# Editing a minibinder against SdhE

The target is the FAD assembly factor SdhE from Dethiosulfatarculus sandiegensis.

Target sequence: MEKPLDKDETYRRRLIMAAHRRGFLEAELILGRFVDREIMNLSSEELADLERIMALEDLDLWEIICRRKKTPPDLNLELLEKIRGMLPAPPVSG

Starting minibinder: MDDIVREMERFVRSIFRSGSGSPENYEEARDRLRENFIYYERKILRRAGGGNFSAEDRRELDAFEDVYLYWIEYLSYKIEEARRRQQ

Predicted structure:
């Protein structure tokens, strides 16, 4: 039996799985990148904030990330900006 | 692999060379780009298919995802821009 060293470990695993199993490709890719790179850096409070962002419907989330839809006022805007940072820089014109 | 990324970029550039700025043409391009991405993603994953997804496979997929995400977001912007011009 493993000792629980971090009560958030199971929670992180669920959020990682949820990010990678969405029905909207763009949201899956961006959230998947975010959780793969950053979830170990999030506090317990930030994990709950991430779950609230992930609770949005996929198209709404994509439109909010792209700034085409207004961000609901109850979302953590700093965390949303970090998620937006998973979008790539423009490709080099060749 | 670089070849897959280059194929996707060549496809996107051919869409813009066709010259139409209508929302419908950008929507068609977006849908075809999604189909292209899914096709190549599956090829990468099948090639890795011994259960050992290597760091090199991850980097290749990341590069491919970068190209896709950039162009799909750009096309989404162009669709919105084109719809506004028609109003």
């Amino acid at each position: 039996m493993e000792k629980p060293l971090d009560k958030d470990e199971t929670y992180r695993r669920r959020l990682i799985m949820a990010a990678h199993r969405r029905g909207f490709l763009e949201a899956e890719l961006i959230l998947g990148r975010f959780v793969d790179r950053e979830i170990m850096n999030l506090s317990s409070e930030e994990l709950a904030d991430l779950e609230r962002i992930m609770a949005l419907e996929d198209l709404d989330l994509w439109e909010i990330i792209c700034r085409r839809k207004k961000t609901p006022p109850d979302l953590n805007l700093e965390l949303l900006e970090k998620i937006r940072g998973m979008l790539p820089a423009p490709p080099v014109s060749g | 692999m670089d070849d897959i990324v280059r194929e996707m970029e060549r496809f996107v550039r051919s869409i813009f060379r066709s010259g139409s700025g209508s929302p419908e043409n950008y929507e068609e391009a977006r849908d075809r780009l999604r189909e292209n991405f899914i096709y190549y993603e599956r090829k990468i994953l099948r090639r890795a298919g011994g259960g050992n997804f290597s760091a090199e496979d991850r980097r290749e997929l990341d590069a491919f995802e970068d190209v896709y995400l950039y162009w799909i977001e750009y096309l989404s912007y162009k669709i919105e821009e084109a719809r506004r011009r028609q109003q």

All structures and binding outcomes here are computed predictions, not measurements.

## R13N, L69I, I72K and S76Q

Problem: Is this binder improved by R13N, L69I, I72K and S76Q?

Solution: It appears not; predicted binding worsens, and the starting design remains the current lead. On the binder's third helix, L69 rests against target L29, I30 and P88, and I72 against target E26 and W62. Binder R13 and S76 make little or no contact. The mutant cannot be placed reliably, so damage to this largely hydrophobic patch is only an inference.

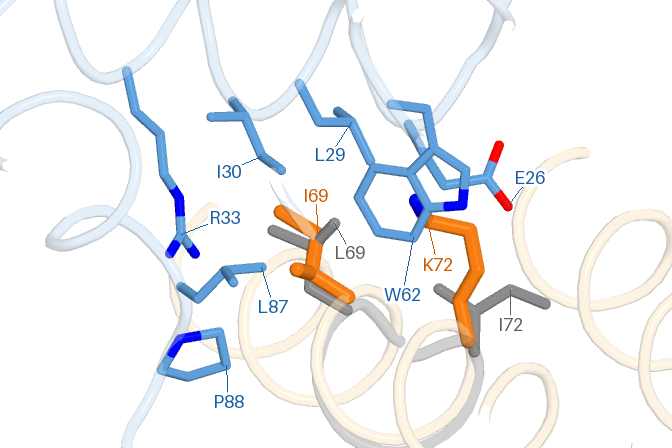
L69I and I72K overlaid on the earlier pose, with old side chains gray, new ones orange, and target residues, including L29, I30 and W62, blue. Each close-up shows one of several predicted models, with close polar atoms joined by dashes; the text counts only contacts that most of the models share.

## L69I and Y70S

Problem: Can you tell if L69I and Y70S compromise binding?

Solution: Yes, predicted binding suffers, and both are dropped. Isoleucine moves the branch of binder L69 closer to the backbone, while serine removes the ring that Y70 lays against target P90 and P91. Either could loosen the fit, but there is no dependable model of this complex.

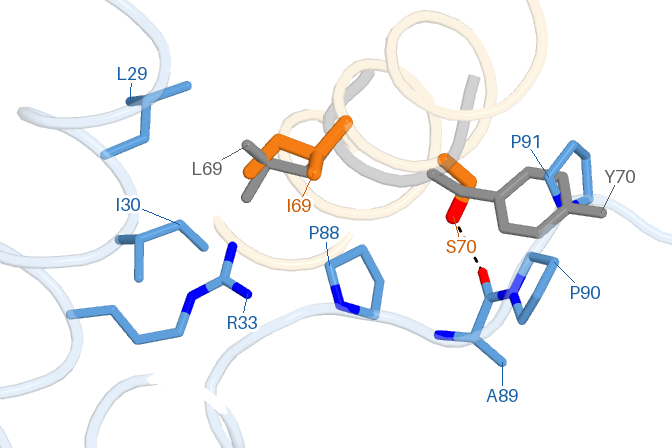
L69I and Y70S beside target L29, I30, P88, P90 and P91.

## R46A, E65I, Y70W and I72V

Problem: Do R46A, E65I, Y70W and I72V hurt binding?

Solution: No, they are predicted to help, and this mutant becomes the current lead. Binder I65 keeps the contact with target L29 but gives up a salt bridge to target R33, which binder D62 now makes. W70 offers a broader ring to target P90 and P91, and V72 keeps target E26 while losing W62. Binder position 46 makes no lasting contact. Better hydrophobic coverage may explain the gain, though no edit is isolated.

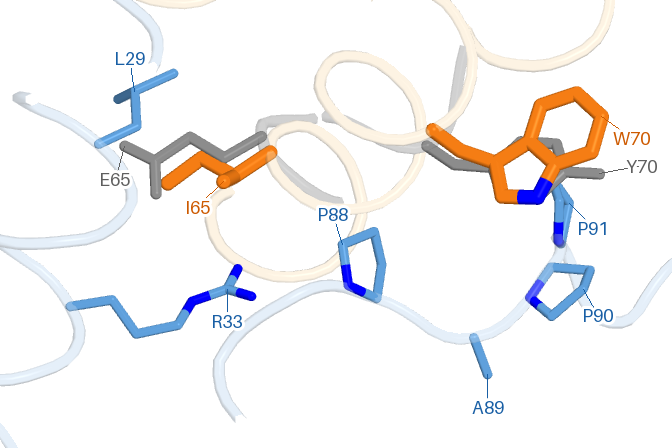
Y70W and E65I with target L29, R33, P90 and P91.

## I38E, L69H, E73G and E80K

Problem: Do I38E, L69H, E73G and E80K favour binding or disfavour it?

Solution: They strongly disfavour it in the prediction, so the current lead stands. Binder I38 touches target L25, and L69 sits among target E26, L29, I30 and P88; both become polar. Glycine removes the side chain reaching target C66 and R68 and may weaken the helix. These costs probably outweigh any relief of the repulsion between binder E80 and target E63, although the mutant's placement is uncertain.

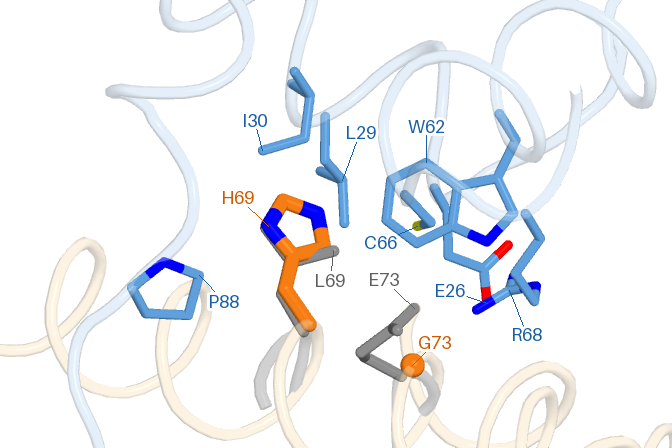
L69H and E73G overlaid on the earlier pose, near target L29, I30, C66 and R68.

## I65M, D66M, Y68I and Y77V

Problem: Is the binder improved by I65M, D66M, Y68I and Y77V?

Solution: It appears not; predicted binding falls sharply, and none is kept. In the current lead, I65 touches target L29, D66 pairs with target R33, Y68 spans target L25, E26 and L29, and Y77 has no regular partner. Losing the charge at 66 or the ring at 68 could be costly, but no trustworthy pose emerges to check this.

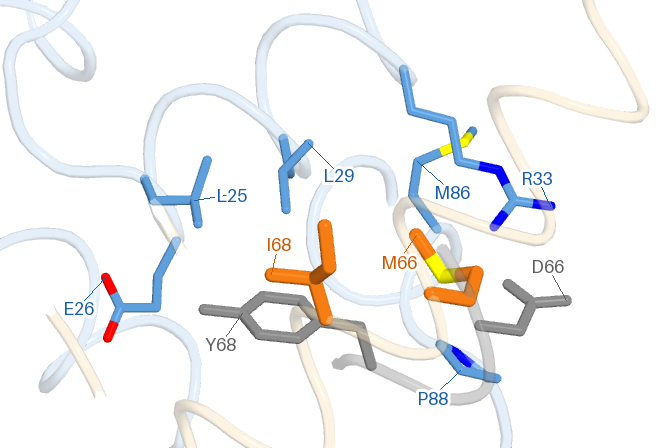
D66M and Y68I among target L25, E26, L29, R33 and P88.

## S76T

Problem: Would you say S76T compromises binding?

Solution: It doesn't; it strengthens predicted binding and joins the current lead. This third-helix serine only grazes target W62 and R68, and threonine only grazes R68. Meanwhile, binder L69 loses target L29 and binder E73 loses target C66. The contacts do not explain the improvement.

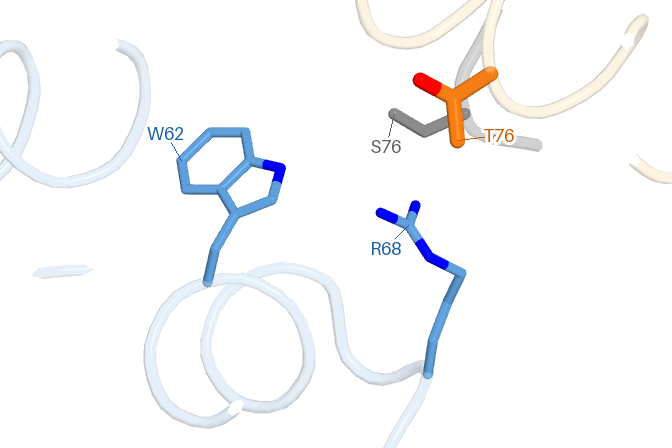
S76T near target W62 and R68.

## E73I and Y77D

Problem: Do E73I and Y77D hurt binding?

Solution: No, they help in the model, and both carry forward. Binder E73 forms a salt bridge with target R68; its replacement, I73, nestles against target W62 and C66 and makes a backbone hydrogen bond with R68. D77, at a previously idle position, takes over the salt bridge. Binder T76 also settles against R68, while L69 loses target I30. The pair seems to add hydrophobic contact while moving the charge one helical turn along.

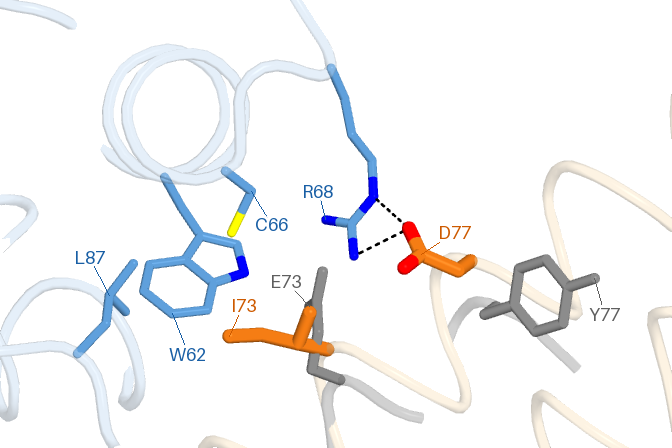
E73I and Y77D with target W62, C66, R68 and L87.

## R34Q, I73V, T76S and E80F

Problem: Do R34Q, I73V, T76S and E80F favour binding or disfavour it?

Solution: Neither, the prediction suggests, and the current lead stays. On the binder's second helix, Q34 keeps target L25 but loses the salt bridge to E26. V73 keeps target W62 and trades C66 and R68 for L87. S76 hydrogen-bonds to target R68, and F80 leans against it, replacing an acid near target E63. Gains and losses may cancel.

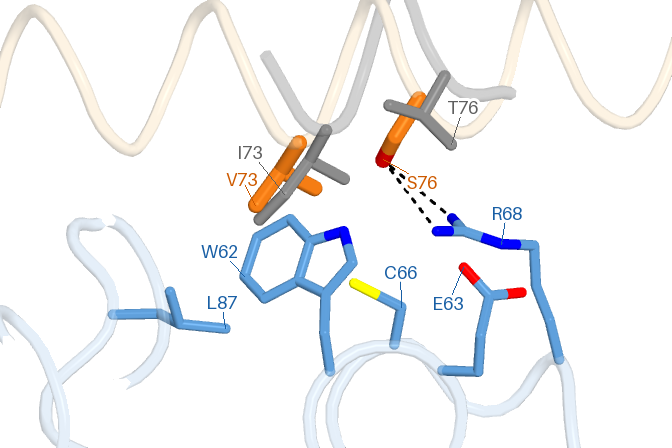
I73V and T76S beside target W62, C66, R68 and L87.

## Y68F

Problem: Is this binder improved by Y68F?

Solution: It appears not; predicted binding hardly changes, and the tyrosine stays. Phenylalanine covers the same target residues, L25, E26 and L29, but lacks the hydroxyl that hydrogen-bonds to E26. That bond therefore seems dispensable when the ring remains.

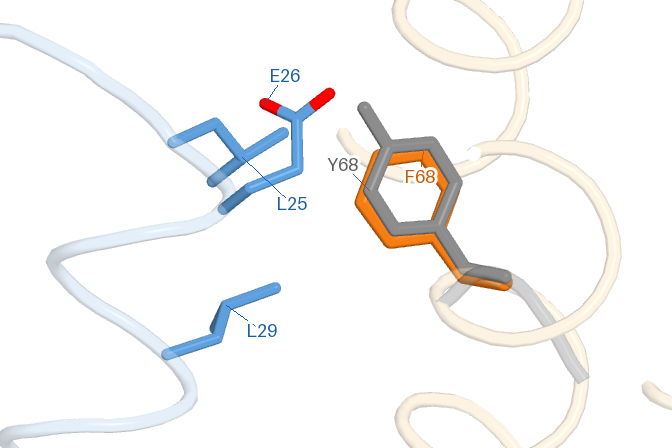
Y68F against target L25, E26 and L29.

## I38P, D66G, V72I and I73V

Problem: Can you tell if I38P, D66G, V72I and I73V compromise binding?

Solution: Predicted binding is intact, though without a gain the edits are left behind. Binder position 38 is out of contact before and after, and I72 still meets target E26. G66 forfeits the salt bridge to target R33, V73 loses target C66, and binder I65 and L69 lose target R33 and P88 respectively. Proline and glycine also tend to destabilise helices, so this tolerance is unexplained.

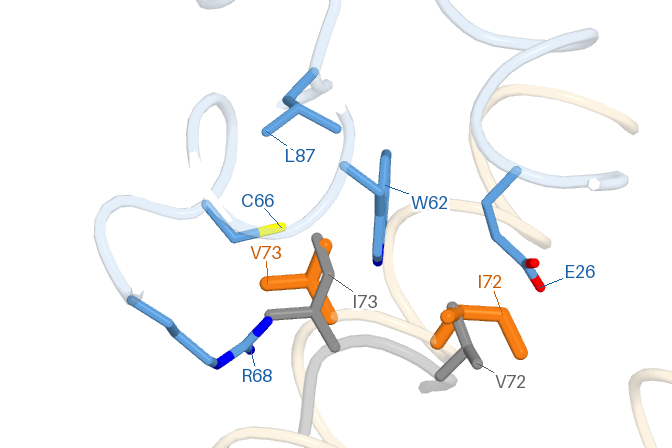
I73V and V72I with target E26, W62, C66 and R68.

## F37M and D77F

Problem: Do F37M and D77F hurt binding?

Solution: Yes, they hurt predicted binding and are discarded. On the binder's second helix, F37 covers target L25 and L29, whereas methionine reaches only L25. F77 loses the salt bridge to target R68, although binder E80 picks one up, and binder I73 loses its backbone hydrogen bond. Either edit could be responsible.

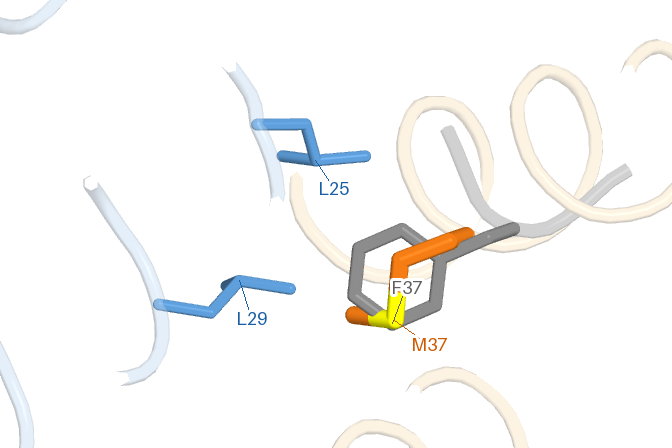
F37M beside target L25 and L29.

## I38L, N52R and F64L

Problem: Do I38L, N52R and F64L favour binding or disfavour it?

Solution: They are predicted to favour it, and all three enter the current lead. Binder L38 reaches target L25, which I38 no longer touches. Position 52, in a binder loop, and position 64, on the third helix, stay off the target. The leucine-to-leucine contact is a plausible cause, but indirect effects of the other edits remain possible.

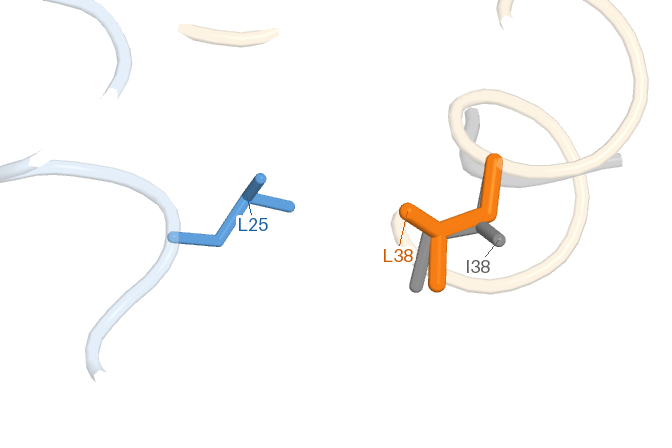
I38L next to target L25.

## F37W, E41D and I73V

Problem: Is the binder improved by F37W, E41D and I73V?

Solution: It appears not; modelled binding is far worse, and the current lead holds. W37 still meets target L25 and L29, but binder R34 and L38 both lose L25, perhaps displaced by the larger ring. D41 loses a faint touch on target L29, and V73 keeps only target W62. Earlier mutants tolerate I73V, which casts suspicion on the second-helix edits.

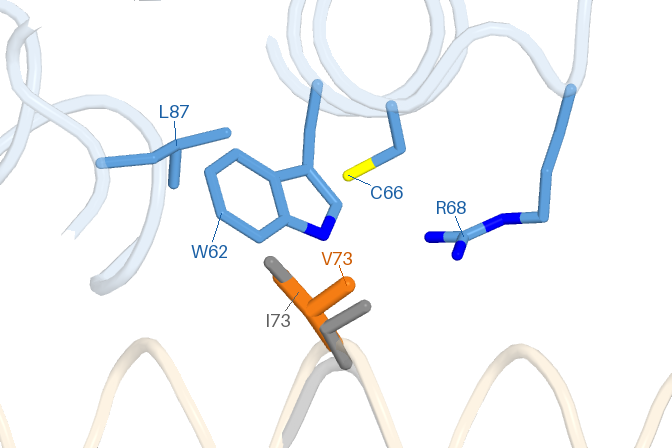
I73V with target W62, C66, R68 and L87.

## E9L, R13K, F37L and V72M

Problem: Would you say E9L, R13K, F37L and V72M compromise binding?

Solution: Yes, predicted binding is badly compromised, and the mutant is set aside. The two first-helix positions stay clear of the target, and M72 meets target E26 as valine does. L37 loses target L29, while binder L38 and I73 lose target L25 and C66 respectively. This again suggests that phenylalanine suits position 37, though V72M may contribute.

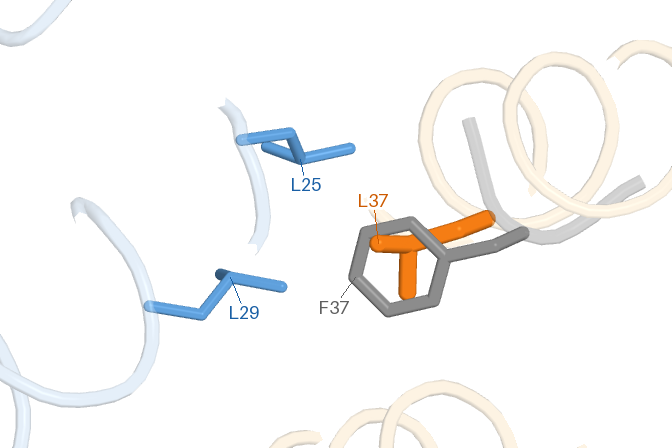
F37L near target L25 and L29.

## W71Y

Problem: Does W71Y hurt binding?

Solution: No, computed binding is essentially unchanged, and W71 is retained. Either ring at this third-helix position merely brushes target P91, so there seems little to gain or lose.

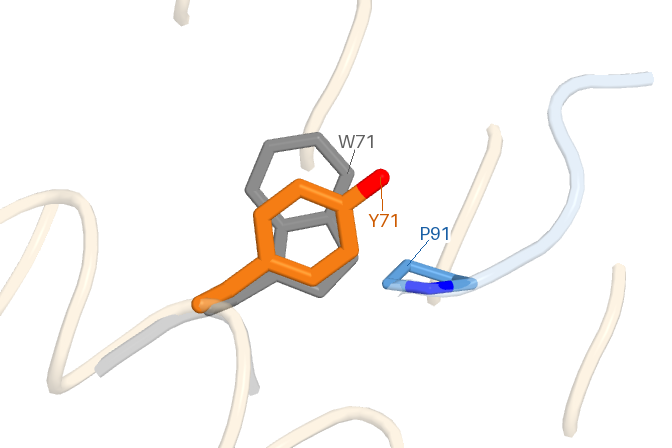
W71Y beside target P91.

## G49N and W71Y

Problem: Do G49N and W71Y favour binding or disfavour it?

Solution: Neither, it seems from the prediction, so the current lead is unchanged. Binder loop position 49 has no target partner as glycine or asparagine. Y71 now loses even the light contact with target P91, supporting a peripheral role.

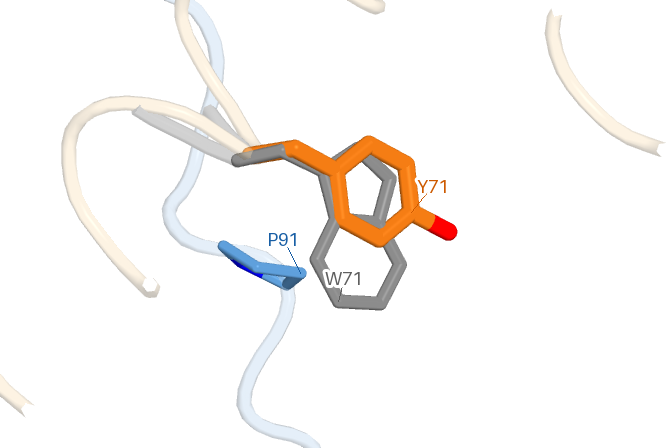
W71Y in this mutant, with target P91.

## I65V, V72M and T76I

Problem: Is this binder improved by I65V, V72M and T76I?

Solution: It appears not; predicted binding drops steeply, and none carries forward. V65 retains target L29 and R33, and M72 retains target E26. Binder position 76 switches from target R68 to W62, and I73 loses its backbone hydrogen bond to R68, although L69 regains target I30. Disruption around R68 may be the cause, but V72M also recurs from another large predicted loss.

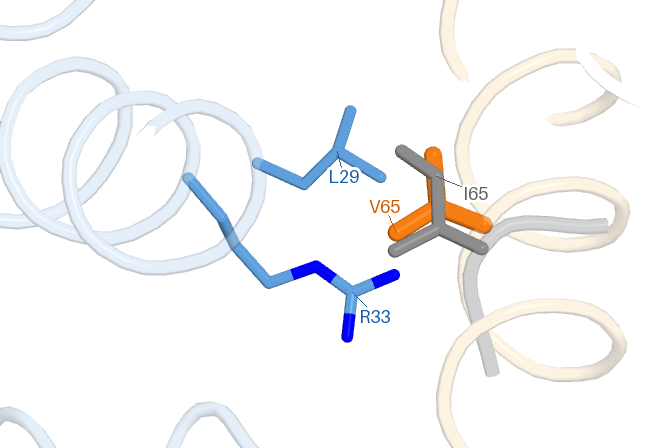
I65V against target L29 and R33.

## D2G, E9L, G21E and E80N

Problem: Can you tell if D2G, E9L, G21E and E80N compromise binding?

Solution: They don't; predicted binding strengthens, making this the current lead. Binder positions 2, 9 and 21 have no lasting target contacts. E80 pairs with target R68 but also sits near the negative target E63, whereas neutral N80 just skims R68. Removing that repulsion may be worth the lost salt bridge, though the other edits could share the credit.

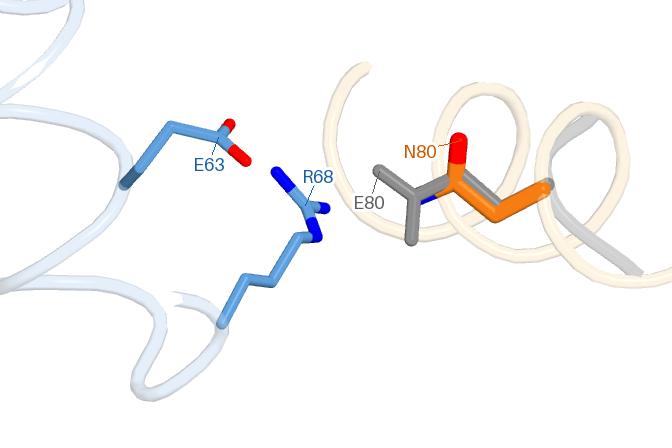
E80N near target E63 and R68.

## L69M and I73A

Problem: Do L69M and I73A hurt binding?

Solution: Yes, predicted binding suffers greatly, and both are rejected. M69 keeps target L29 and W62 but exchanges E26 and P88 for I30. A73 loses target W62 and C66 along with the backbone hydrogen bond to R68. Alanine is probably too small for this site, and flexible methionine may fit less snugly than leucine.

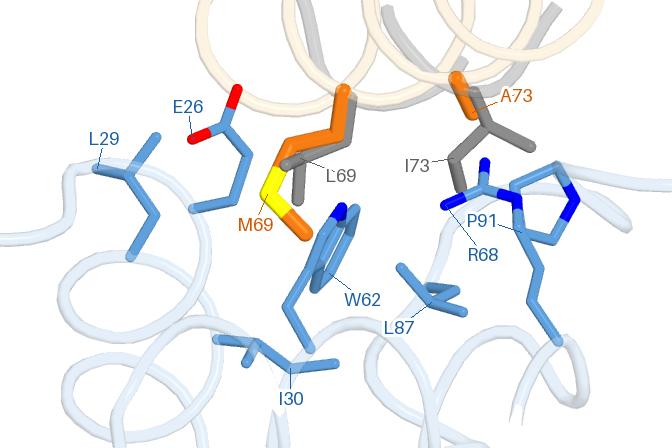
L69M and I73A among target E26, L29, I30, W62 and R68.

## The final design

The best design overall is the mutant that adds D2G, E9L, G21E and E80N. It also inherits I38L, R46A, N52R, F64L, E65I, Y70W, I72V, E73I, S76T and Y77D. It is predicted to bind far better than the start, with a confidently modelled interface.

Final sequence: MGDIVREMLRFVRSIFRSGSESPENYEEARDRLRENFLYYERKILARAGGGRFSAEDRRELDALIDVYLWWVIYLTDKINEARRRQQ

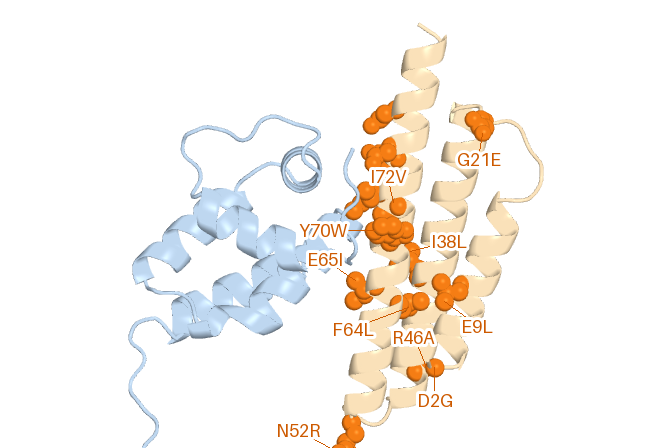
The final complex, with the target pale blue, the binder pale orange, and side chains that differ from the start as orange spheres.

## What SdhE wants from a binder

The predictions favour hydrophobic cover over target L25 and L29, supplied by binder F37, L38, I65, L69 and an aromatic ring at 68, whose hydroxyl is optional. They also favour a large ring at binder position 70 against target P88 and P90, and a branched hydrophobic residue at 73 against target W62 and C66. Valine or isoleucine suits binder position 72, and threonine beats serine at 76 when tested alone.

Around this core, the favoured designs pair acids with target arginines: binder D62 with R33 and R37, D66 with R33, and D77 with R68, although the D66 bridge appears expendable. A neutral residue seems to suit binder position 80, near target E63.

The predictions argue against replacing binder F37 or L69, putting methionine or lysine at 72, or shrinking 73 to alanine or glycine. Every mutant with such an edit fares worse, but each carries other edits too, so these warnings remain inferences.